How does a small protein hold on to a surface where oily and charged groups sit side by side? That is the problem posed by YdeE, a predicted transcriptional regulator from Bacillota with an AraC-type DNA-binding domain. Our site combines a helix rich in aromatic side chains, a short strand, and loops bearing both kinds of charge. Covering the rings frees them from water, while covering a charge can be costly unless it finds a partner.

Here is the target sequence, which may be just one domain of the protein: MEYRFVEKAPFKVVGVMETAQTNERGVFIPNDNQSTKEEFRQSFEQLLNTRVNNMLHVAVNKTERSVDSYIGIETTAICPPSLVELEIPKQTWAVFEIASLSPHVINKTWYDLFMYWFPVHGYELANNIEFFHEMKECNRYELWIPVIKSKSY

And here is our starting minibinder, 77 residues long: GLKFELQLLRKFYDNDDDDDDDDKDKHPYLVLPFRVRIEDDNGNVEYRTVTVIVPSDATDEEIREKVISTVKRMRAL

In silico complex, binder last:
Amino acid sequence: MEYRFVEKAPFKVVGVMETAQTNERGVFIPNDNQSTKEEFRQSFEQLLNTRVNNMLHVAVNKTERSVDSYIGIETTAICPPSLVELEIPKQTWAVFEIASLSPHVINKTWYDLFMYWFPVHGYELANNIEFFHEMKECNRYELWIPVIKSKSY
Amino acid sequence: GLKFELQLLRKFYDNDDDDDDDDKDKHPYLVLPFRVRIEDDNGNVEYRTVTVIVPSDATDEEIREKVISTVKRMRAL
């Protein structure tokens, strides 16, 4: 499993939000419908007057059955009235390259993280925020999870 | 002693790469990651992420006991 750590300053995501259901595993699966994503990308380009090459799929307020799902872009621009903004705090992130946003890939990634990655590296989840970074021009996908070093080793 | 509050994070079957509800008879075990809040007698609080493997028919109490024993073992090391 390819991974890296990123120390990232606070940042803002501007886009659209919906409250969605998590799957039976409690795993966030972002909407991977290509026409829907292209509609959002074009909308963000128009509303923020910018080129959009990368999009974030952010999960916040996740419970057993539900999650607030954002799709948007990282920007310092003033949020237009038709969009919403989400502030993400300063955080250490563990970043995992994944093959796609398919449910199989995402479920497998989380299974491997909890079974092997967390125990081997002595980290734990710092909070309930997570996001996928979709890099369209590179055809690359990343899962970003917030981590803190376990105290008791 | 210690007080434990458990929050289930995910629910997987063992070898959960064939994610089909019809296959749960093929997966006698669950893989359950928890976030555990541990409070001592002095009010100090720590959090741990603990994953347990349990039989798929395990009761909530059996799962809780396994999580707590695992956390206690981790803290003793």

Every structure and every verdict on binding here comes from computation, and none from experiment.

The binder starts out facing the target with three strands and an acidic loop. On the first strand, L9, R10 and F12 lie against a patch that includes the target's W110, Y111 and F114. The second strand brings V31 and P33 to the same helix, and the third runs beside the target's E124. We judge each variant against the template, meaning the best design so far, and all mutations are in the binder.

We begin with K11→E, D19→E and Y47→D, a combination predicted to impair binding severely. In the template, K11 makes a backbone-to-backbone hydrogen bond with the target's R25, D19 forms a salt bridge with that arginine, and Y47 grazes the target's E124. The variant cannot be placed reliably, so its contacts are unknown. An aspartate near E124 could be repelled, but that is conjecture.

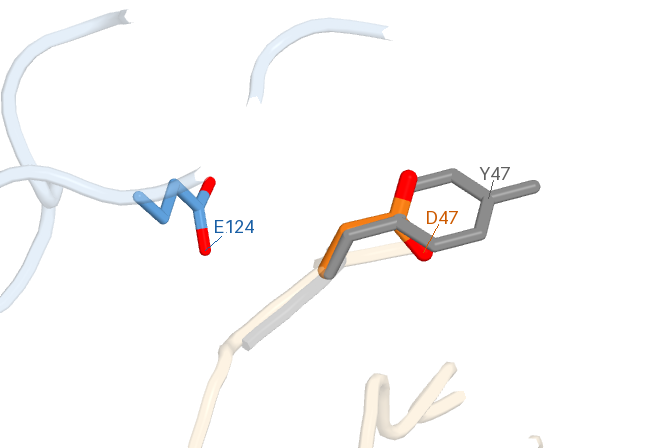
Y47→D beside the target's E124, with the variant laid onto the template's pose, the old side chain in gray, the new in orange and the target in blue. Dashes in these pictures mark polar contacts in a single prediction; only those that persist from model to model count as bonds in the text.

Next come D16→Q and P33→L, which are also predicted to impair binding greatly. The loop residue D16 pairs with the target's R25 and rests on its Y111, while P33 sits against the target's F114. Glutamine gives up the charge and leucine asks for more room. Either might matter, and with no dependable pose we cannot tell which.

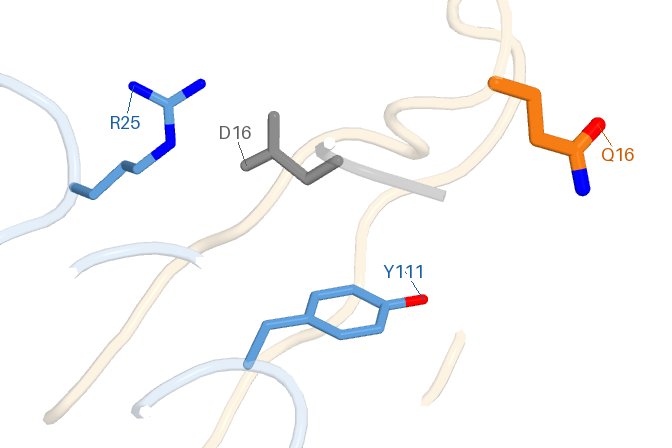
D16→Q with the target's R25 and Y111, the variant superimposed on the template's pose.

What about L9→F with Y47→W? This pair is predicted to impair binding sharply. L9 lies against the target's F114, and Y47, on the third strand, only brushes its E124. Both replacements are bulkier, so crowding is plausible, although no trustworthy arrangement of the complex emerges to confirm it.

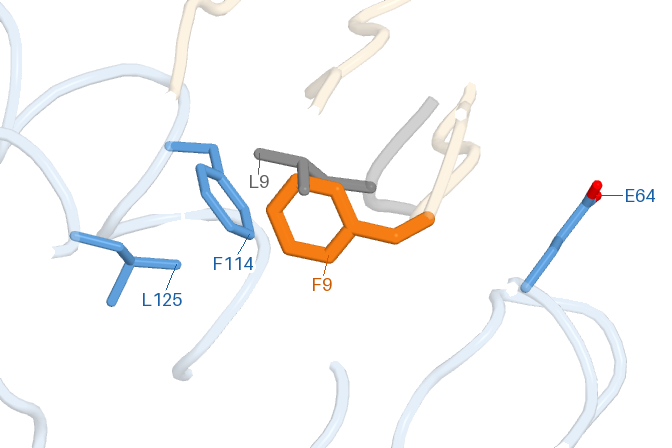
L9→F among the target's E64, F114 and L125.

Now take K24→E with R35→F, a variant predicted to improve binding. Loop position 24 has no lasting contact with the target before or after. On the second strand, R35 hardly reaches the target's A126 and N127, whereas phenylalanine settles against both. The flat ring is the likelier contributor, even though the binder's T49 loses its contact with the target's F114. Both mutations enter the template.

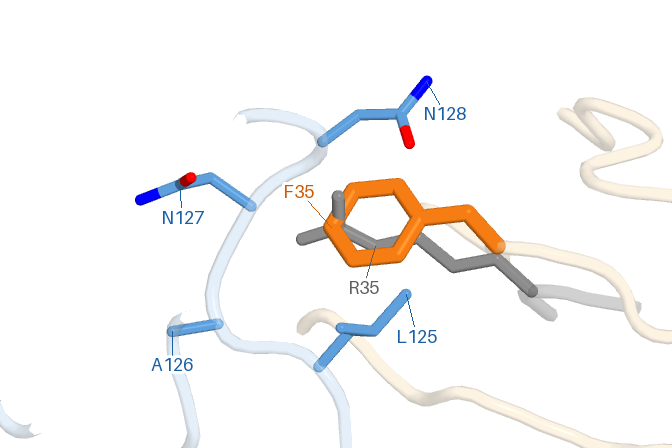
R35→F beside the target's L125, A126, N127 and N128.

With Q7→L and L77→Q, predicted binding is essentially unchanged. On the first strand, Q7 trades a hydrogen bond to the backbone of the target's K62 for glancing leucine contacts with K62, T63, E64 and N128. The binder's terminal residue loses a faint contact with the target's Y153. The exchanges may roughly cancel, and we keep neither mutation.

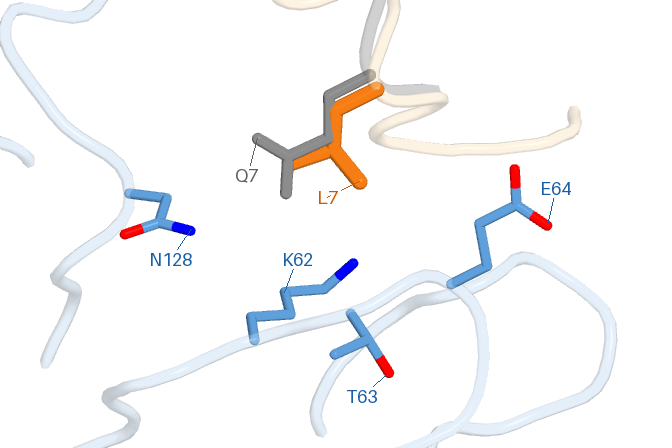
Q7→L near the target's K62, T63, E64 and N128.

Combining K11→E, N15→G and D20→E is predicted to impair binding badly. In the template's loop, N15 just grazes the target's Y111 and D20 has no regular partner. K11 holds the backbone bond to the target's R25. Glutamate could in principle make that bond too, yet once again a variant carrying it has no reliable position on the target.

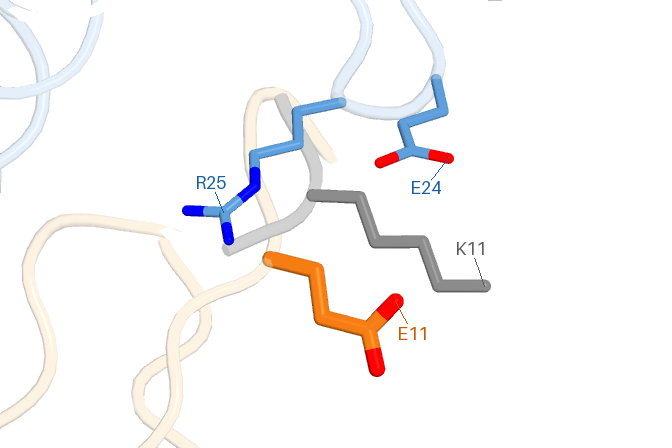
K11→E alongside the target's E24 and R25.

Two methionines, D16→M and R75→M, leave predicted binding about where it is. D16 has no stable contact in the current template, and methionine there reaches the target's R25 and Y111. Position 75, in the binder's helix, leans on the target's Y153 either way. The extra packing brings no evident gain, perhaps because pinning down a flexible loop has its own cost. The template stays.

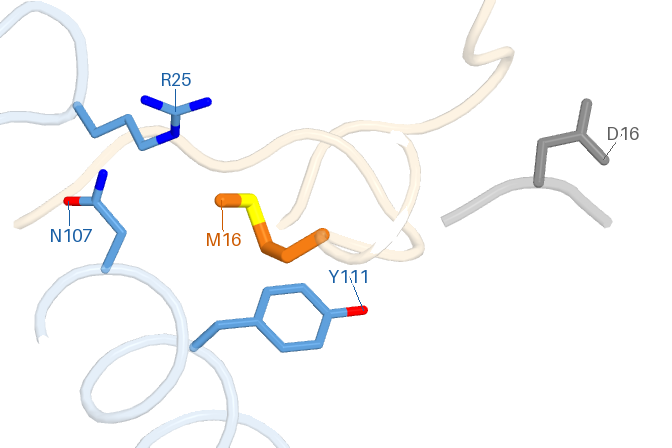
D16→M with the target's R25, N107 and Y111, the old binder laid onto the new pose.

The pair R10→G and D19→E is predicted to impair binding. R10 has mixed surroundings on the target: it lies across V27, W110 and F114 and forms a salt bridge with E130, but sits near the positive K62. Glycine merely skims the target's R25, while E19 finds its H104. The binder's F12 gains contact with the target's F114, but D14 loses its hydrogen bond to the target's Y111, and I53 leaves the target's M115. The losses seem to outweigh the gains.

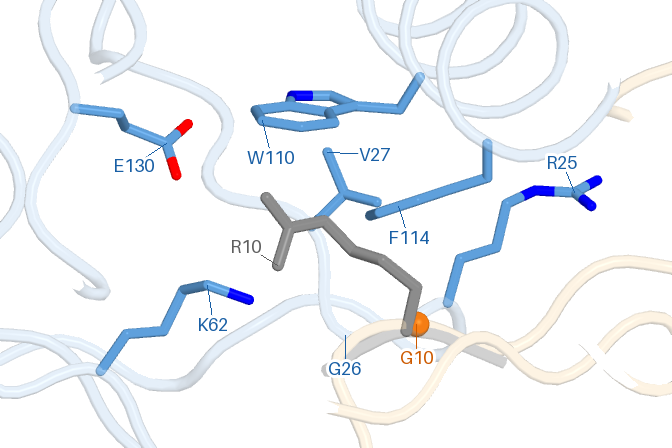
R10→G amid the target's R25, V27, K62, W110, F114 and E130.

Then we have L9→I and R75→L, predicted to impair binding by a wide margin. Isoleucine keeps the target's F114 and adds L125, but gives up leucine's packing with N128 and its backbone hydrogen bond to the target's K62. Position 75 still meets the target's Y153. Branching near the backbone may disturb the strand's fit, though several contacts are gained elsewhere and the size of the drop is unexplained.

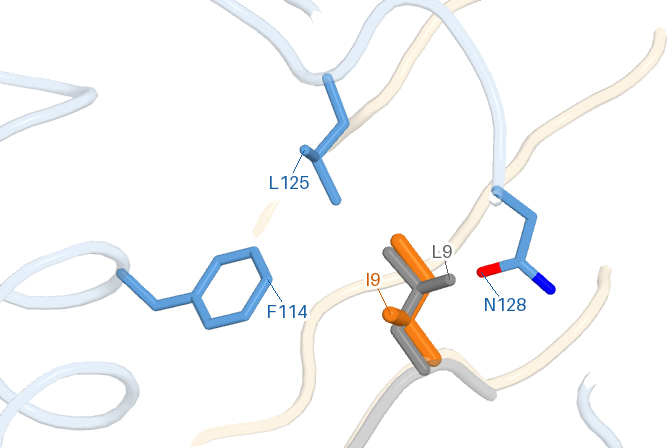
L9→I with the target's F114, L125 and N128.

For N15→L with E46→K, the prediction is impaired binding. Position 15 stays at the fringe of the target's Y111. On the third strand, E46 both hydrogen-bonds to the target's Y153 and rests against it, whereas lysine scarcely reaches it. Losing that interaction is the most visible candidate for the cost.

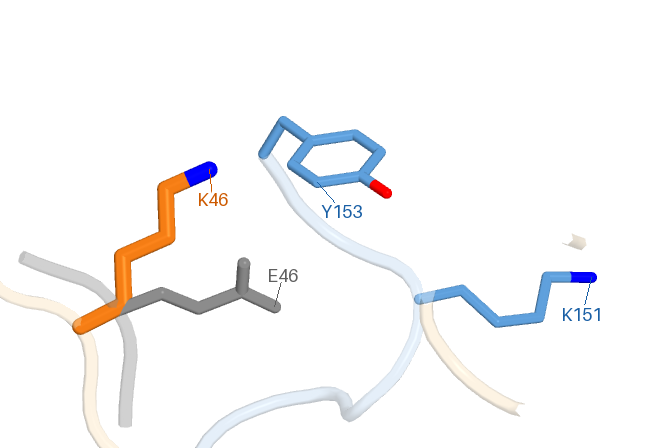
E46→K near the target's K151 and Y153.

Suppose we introduce two leucines, F12→L and R48→L. This is predicted to impair binding heavily. F12 spans the target's R25, V27, W110 and Y111; leucine keeps the aromatic partners and adds F114, but lets go of the loop. On the third strand, R48 loses its salt bridge to the target's E124. The whole binder shifts, and its L9 comes off the target's F114, so the damage may extend well beyond either mutation.

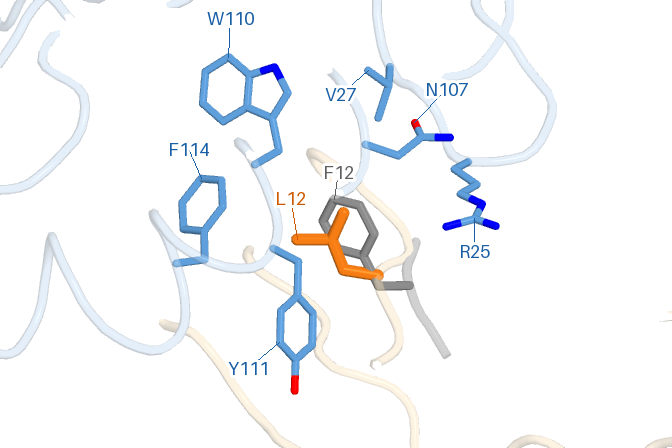
F12→L among the target's R25, V27, N107, W110, Y111 and F114.

Y13→T together with R48→E is likewise predicted to impair binding greatly. Position 13 remains marginal to the target's Y111. At position 48, an attraction to the target's E124 becomes a meeting of two negative charges, which a new hydrogen bond to its Y153 apparently cannot offset. The binder's T49 also loses its hydrogen bond to the backbone of the target's L125, as it does in the previous variant.

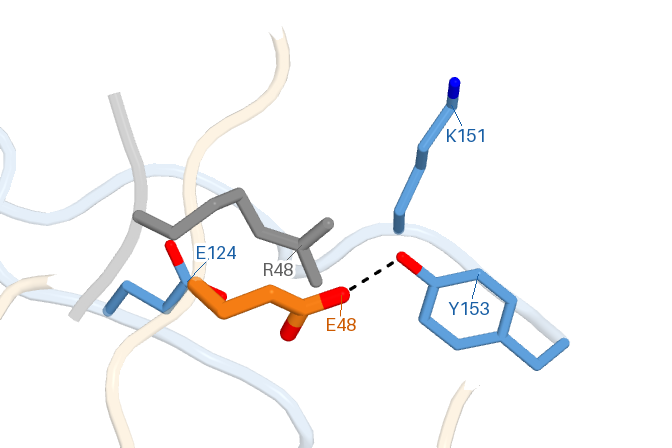
R48→E with the target's E124, K151 and Y153.

Now we recombine Q7→L, K11→E and D16→M, and the result is predicted to impair binding severely. In the template, Q7 and K11 bond to the target's backbone at K62 and R25, while D16 is free. The variant yields no credible pose. Since Q7→L and D16→M each appear in a neutral variant of this same template, suspicion falls on K11→E, although it is never tested alone.

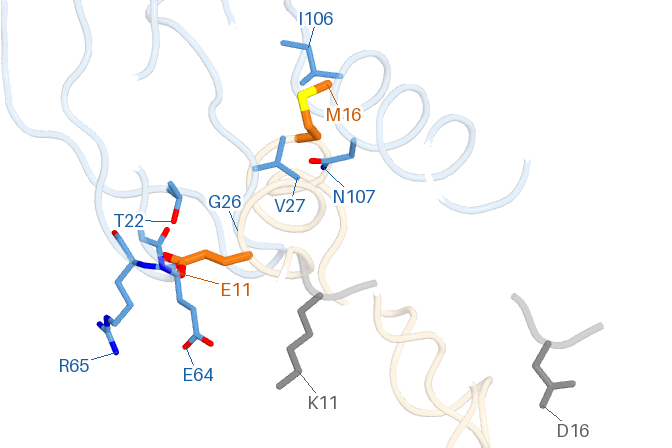
D16→M and K11→E, laid onto the template's pose, with target residues including G26, V27, E64 and N107.

A variant carrying K11→N, E46→G and T51→M is predicted to impair binding drastically as well. It alters the residue bonded to the target's R25, removes the side chain that engages its Y153, and enlarges one that lightly meets its F114. Glycine may also loosen the third strand. The modelled placement is too uncertain to separate these possibilities.

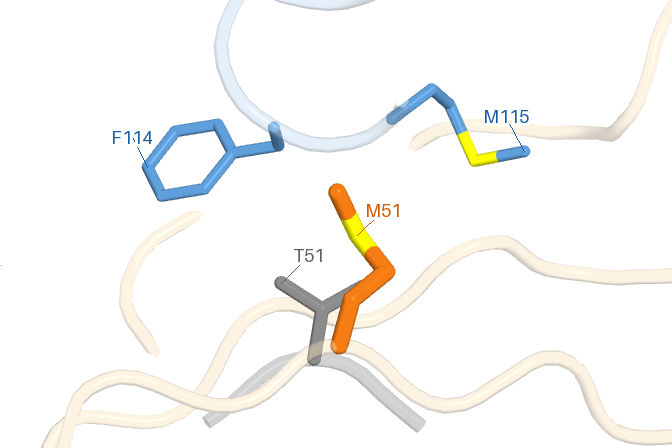
T51→M beside the target's F114 and M115.

What happens when R10→G is paired with P33→A? This variant is predicted to improve binding. Glycine again sheds arginine's packing and salt bridge, along with the like charge near the target's K62, and alanine keeps proline's contact with the target's F114. The binder's Q7, L9 and F12 gain contacts with the target's N128, L125 and F114 respectively, though others go, including L9's backbone bond to K62. Since R10→G also appears in an impaired variant, its companion seems to matter; perhaps alanine lets the strands settle differently. We carry both mutations forward.

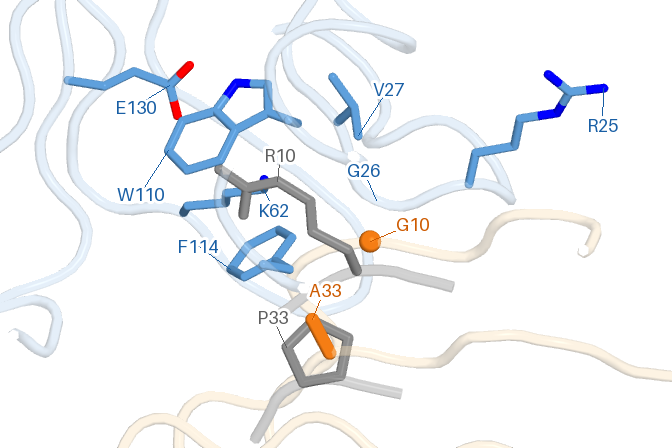
R10→G and P33→A with the target's R25, V27, K62, W110, F114 and E130.

On that template, Q7→L, F35→W and T49→M are together predicted to improve binding. Leucine exchanges glutamine's hydrogen bonds for packing against the target's K62 and T63. Tryptophan covers the target's N127 and N128, where phenylalanine covers L125 and N127. Methionine gives up threonine's hydrogen bond to the target's L125, keeps the backbone bond to E124, and extends the packing from F114 and E124 to F118 and L125. Broader nonpolar coverage is a reasonable explanation, with no single mutation isolated. All three join the template.

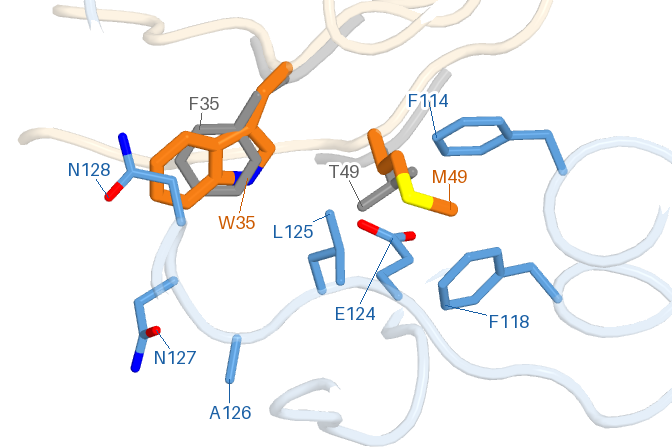
T49→M and F35→W against the target's F114, F118 and E124 through N128.

Adding D19→E, D20→E and T51→V makes no appreciable difference to predicted binding. Neither loop aspartate has a steady partner, and of the glutamates only E19 brushes the target, at H104. Valine rests more fully on the target's F114 than threonine does, without evident benefit, so these mutations are left behind.

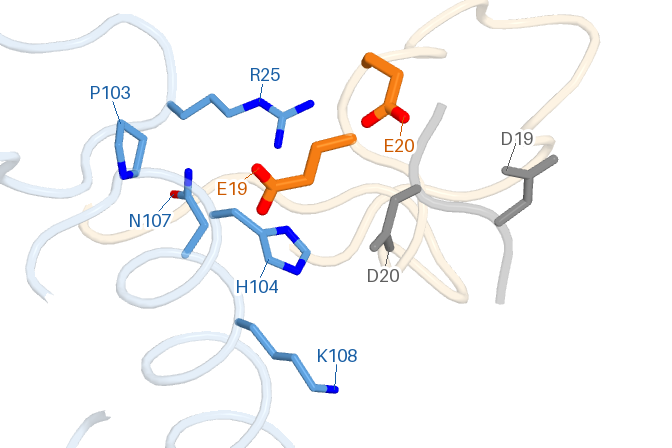
D19→E and D20→E near the target's R25, P103, H104, N107 and K108, the old binder laid onto the new pose.

The best design therefore carries Q7→L, R10→G, K24→E, P33→A, R35→W (by way of phenylalanine) and T49→M. Together these are predicted to improve binding greatly over the start, and the interface is modelled with confidence.

Its sequence is: GLKFELLLLGKFYDNDDDDDDDDEDKHPYLVLAFWVRIEDDNGNVEYRMVTVIVPSDATDEEIREKVISTVKRMRAL

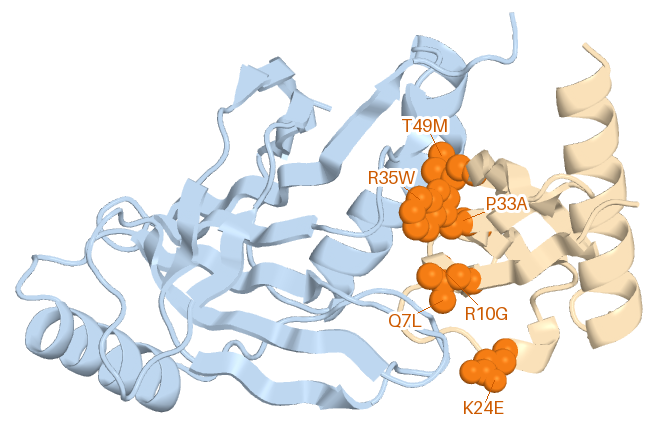
The final complex, with the target in pale blue, the binder in pale orange and side chains that differ from the start as orange spheres.

So what does this target want? The predictions favor a nonpolar face over its aromatic helix. The binder's F12 spans the target's V27, N107, W110, Y111 and F114, and its V31 covers the target's Y111 and M115. Around F114, the favored binder has leucine at 9, a small alanine at 33 paired with glycine at 10, and a long methionine at 49. Toward the target's loops, it presents leucine at 7 and an aromatic ring at 35. Because these choices are tested in combinations, they are best read as a set.

The predictions also favor keeping the polar anchors: K11 with its backbone bond to the target's R25, and R48's salt bridge and M49's backbone bond to the target's E124. Extra contacts from the acidic loop show no clear reward. The changes to avoid, each seen only alongside other mutations, are replacing the binder's K11 or E46, swapping L9 for phenylalanine or isoleucine, shrinking F12, putting leucine at 33, and removing or reversing the positive charge at 48.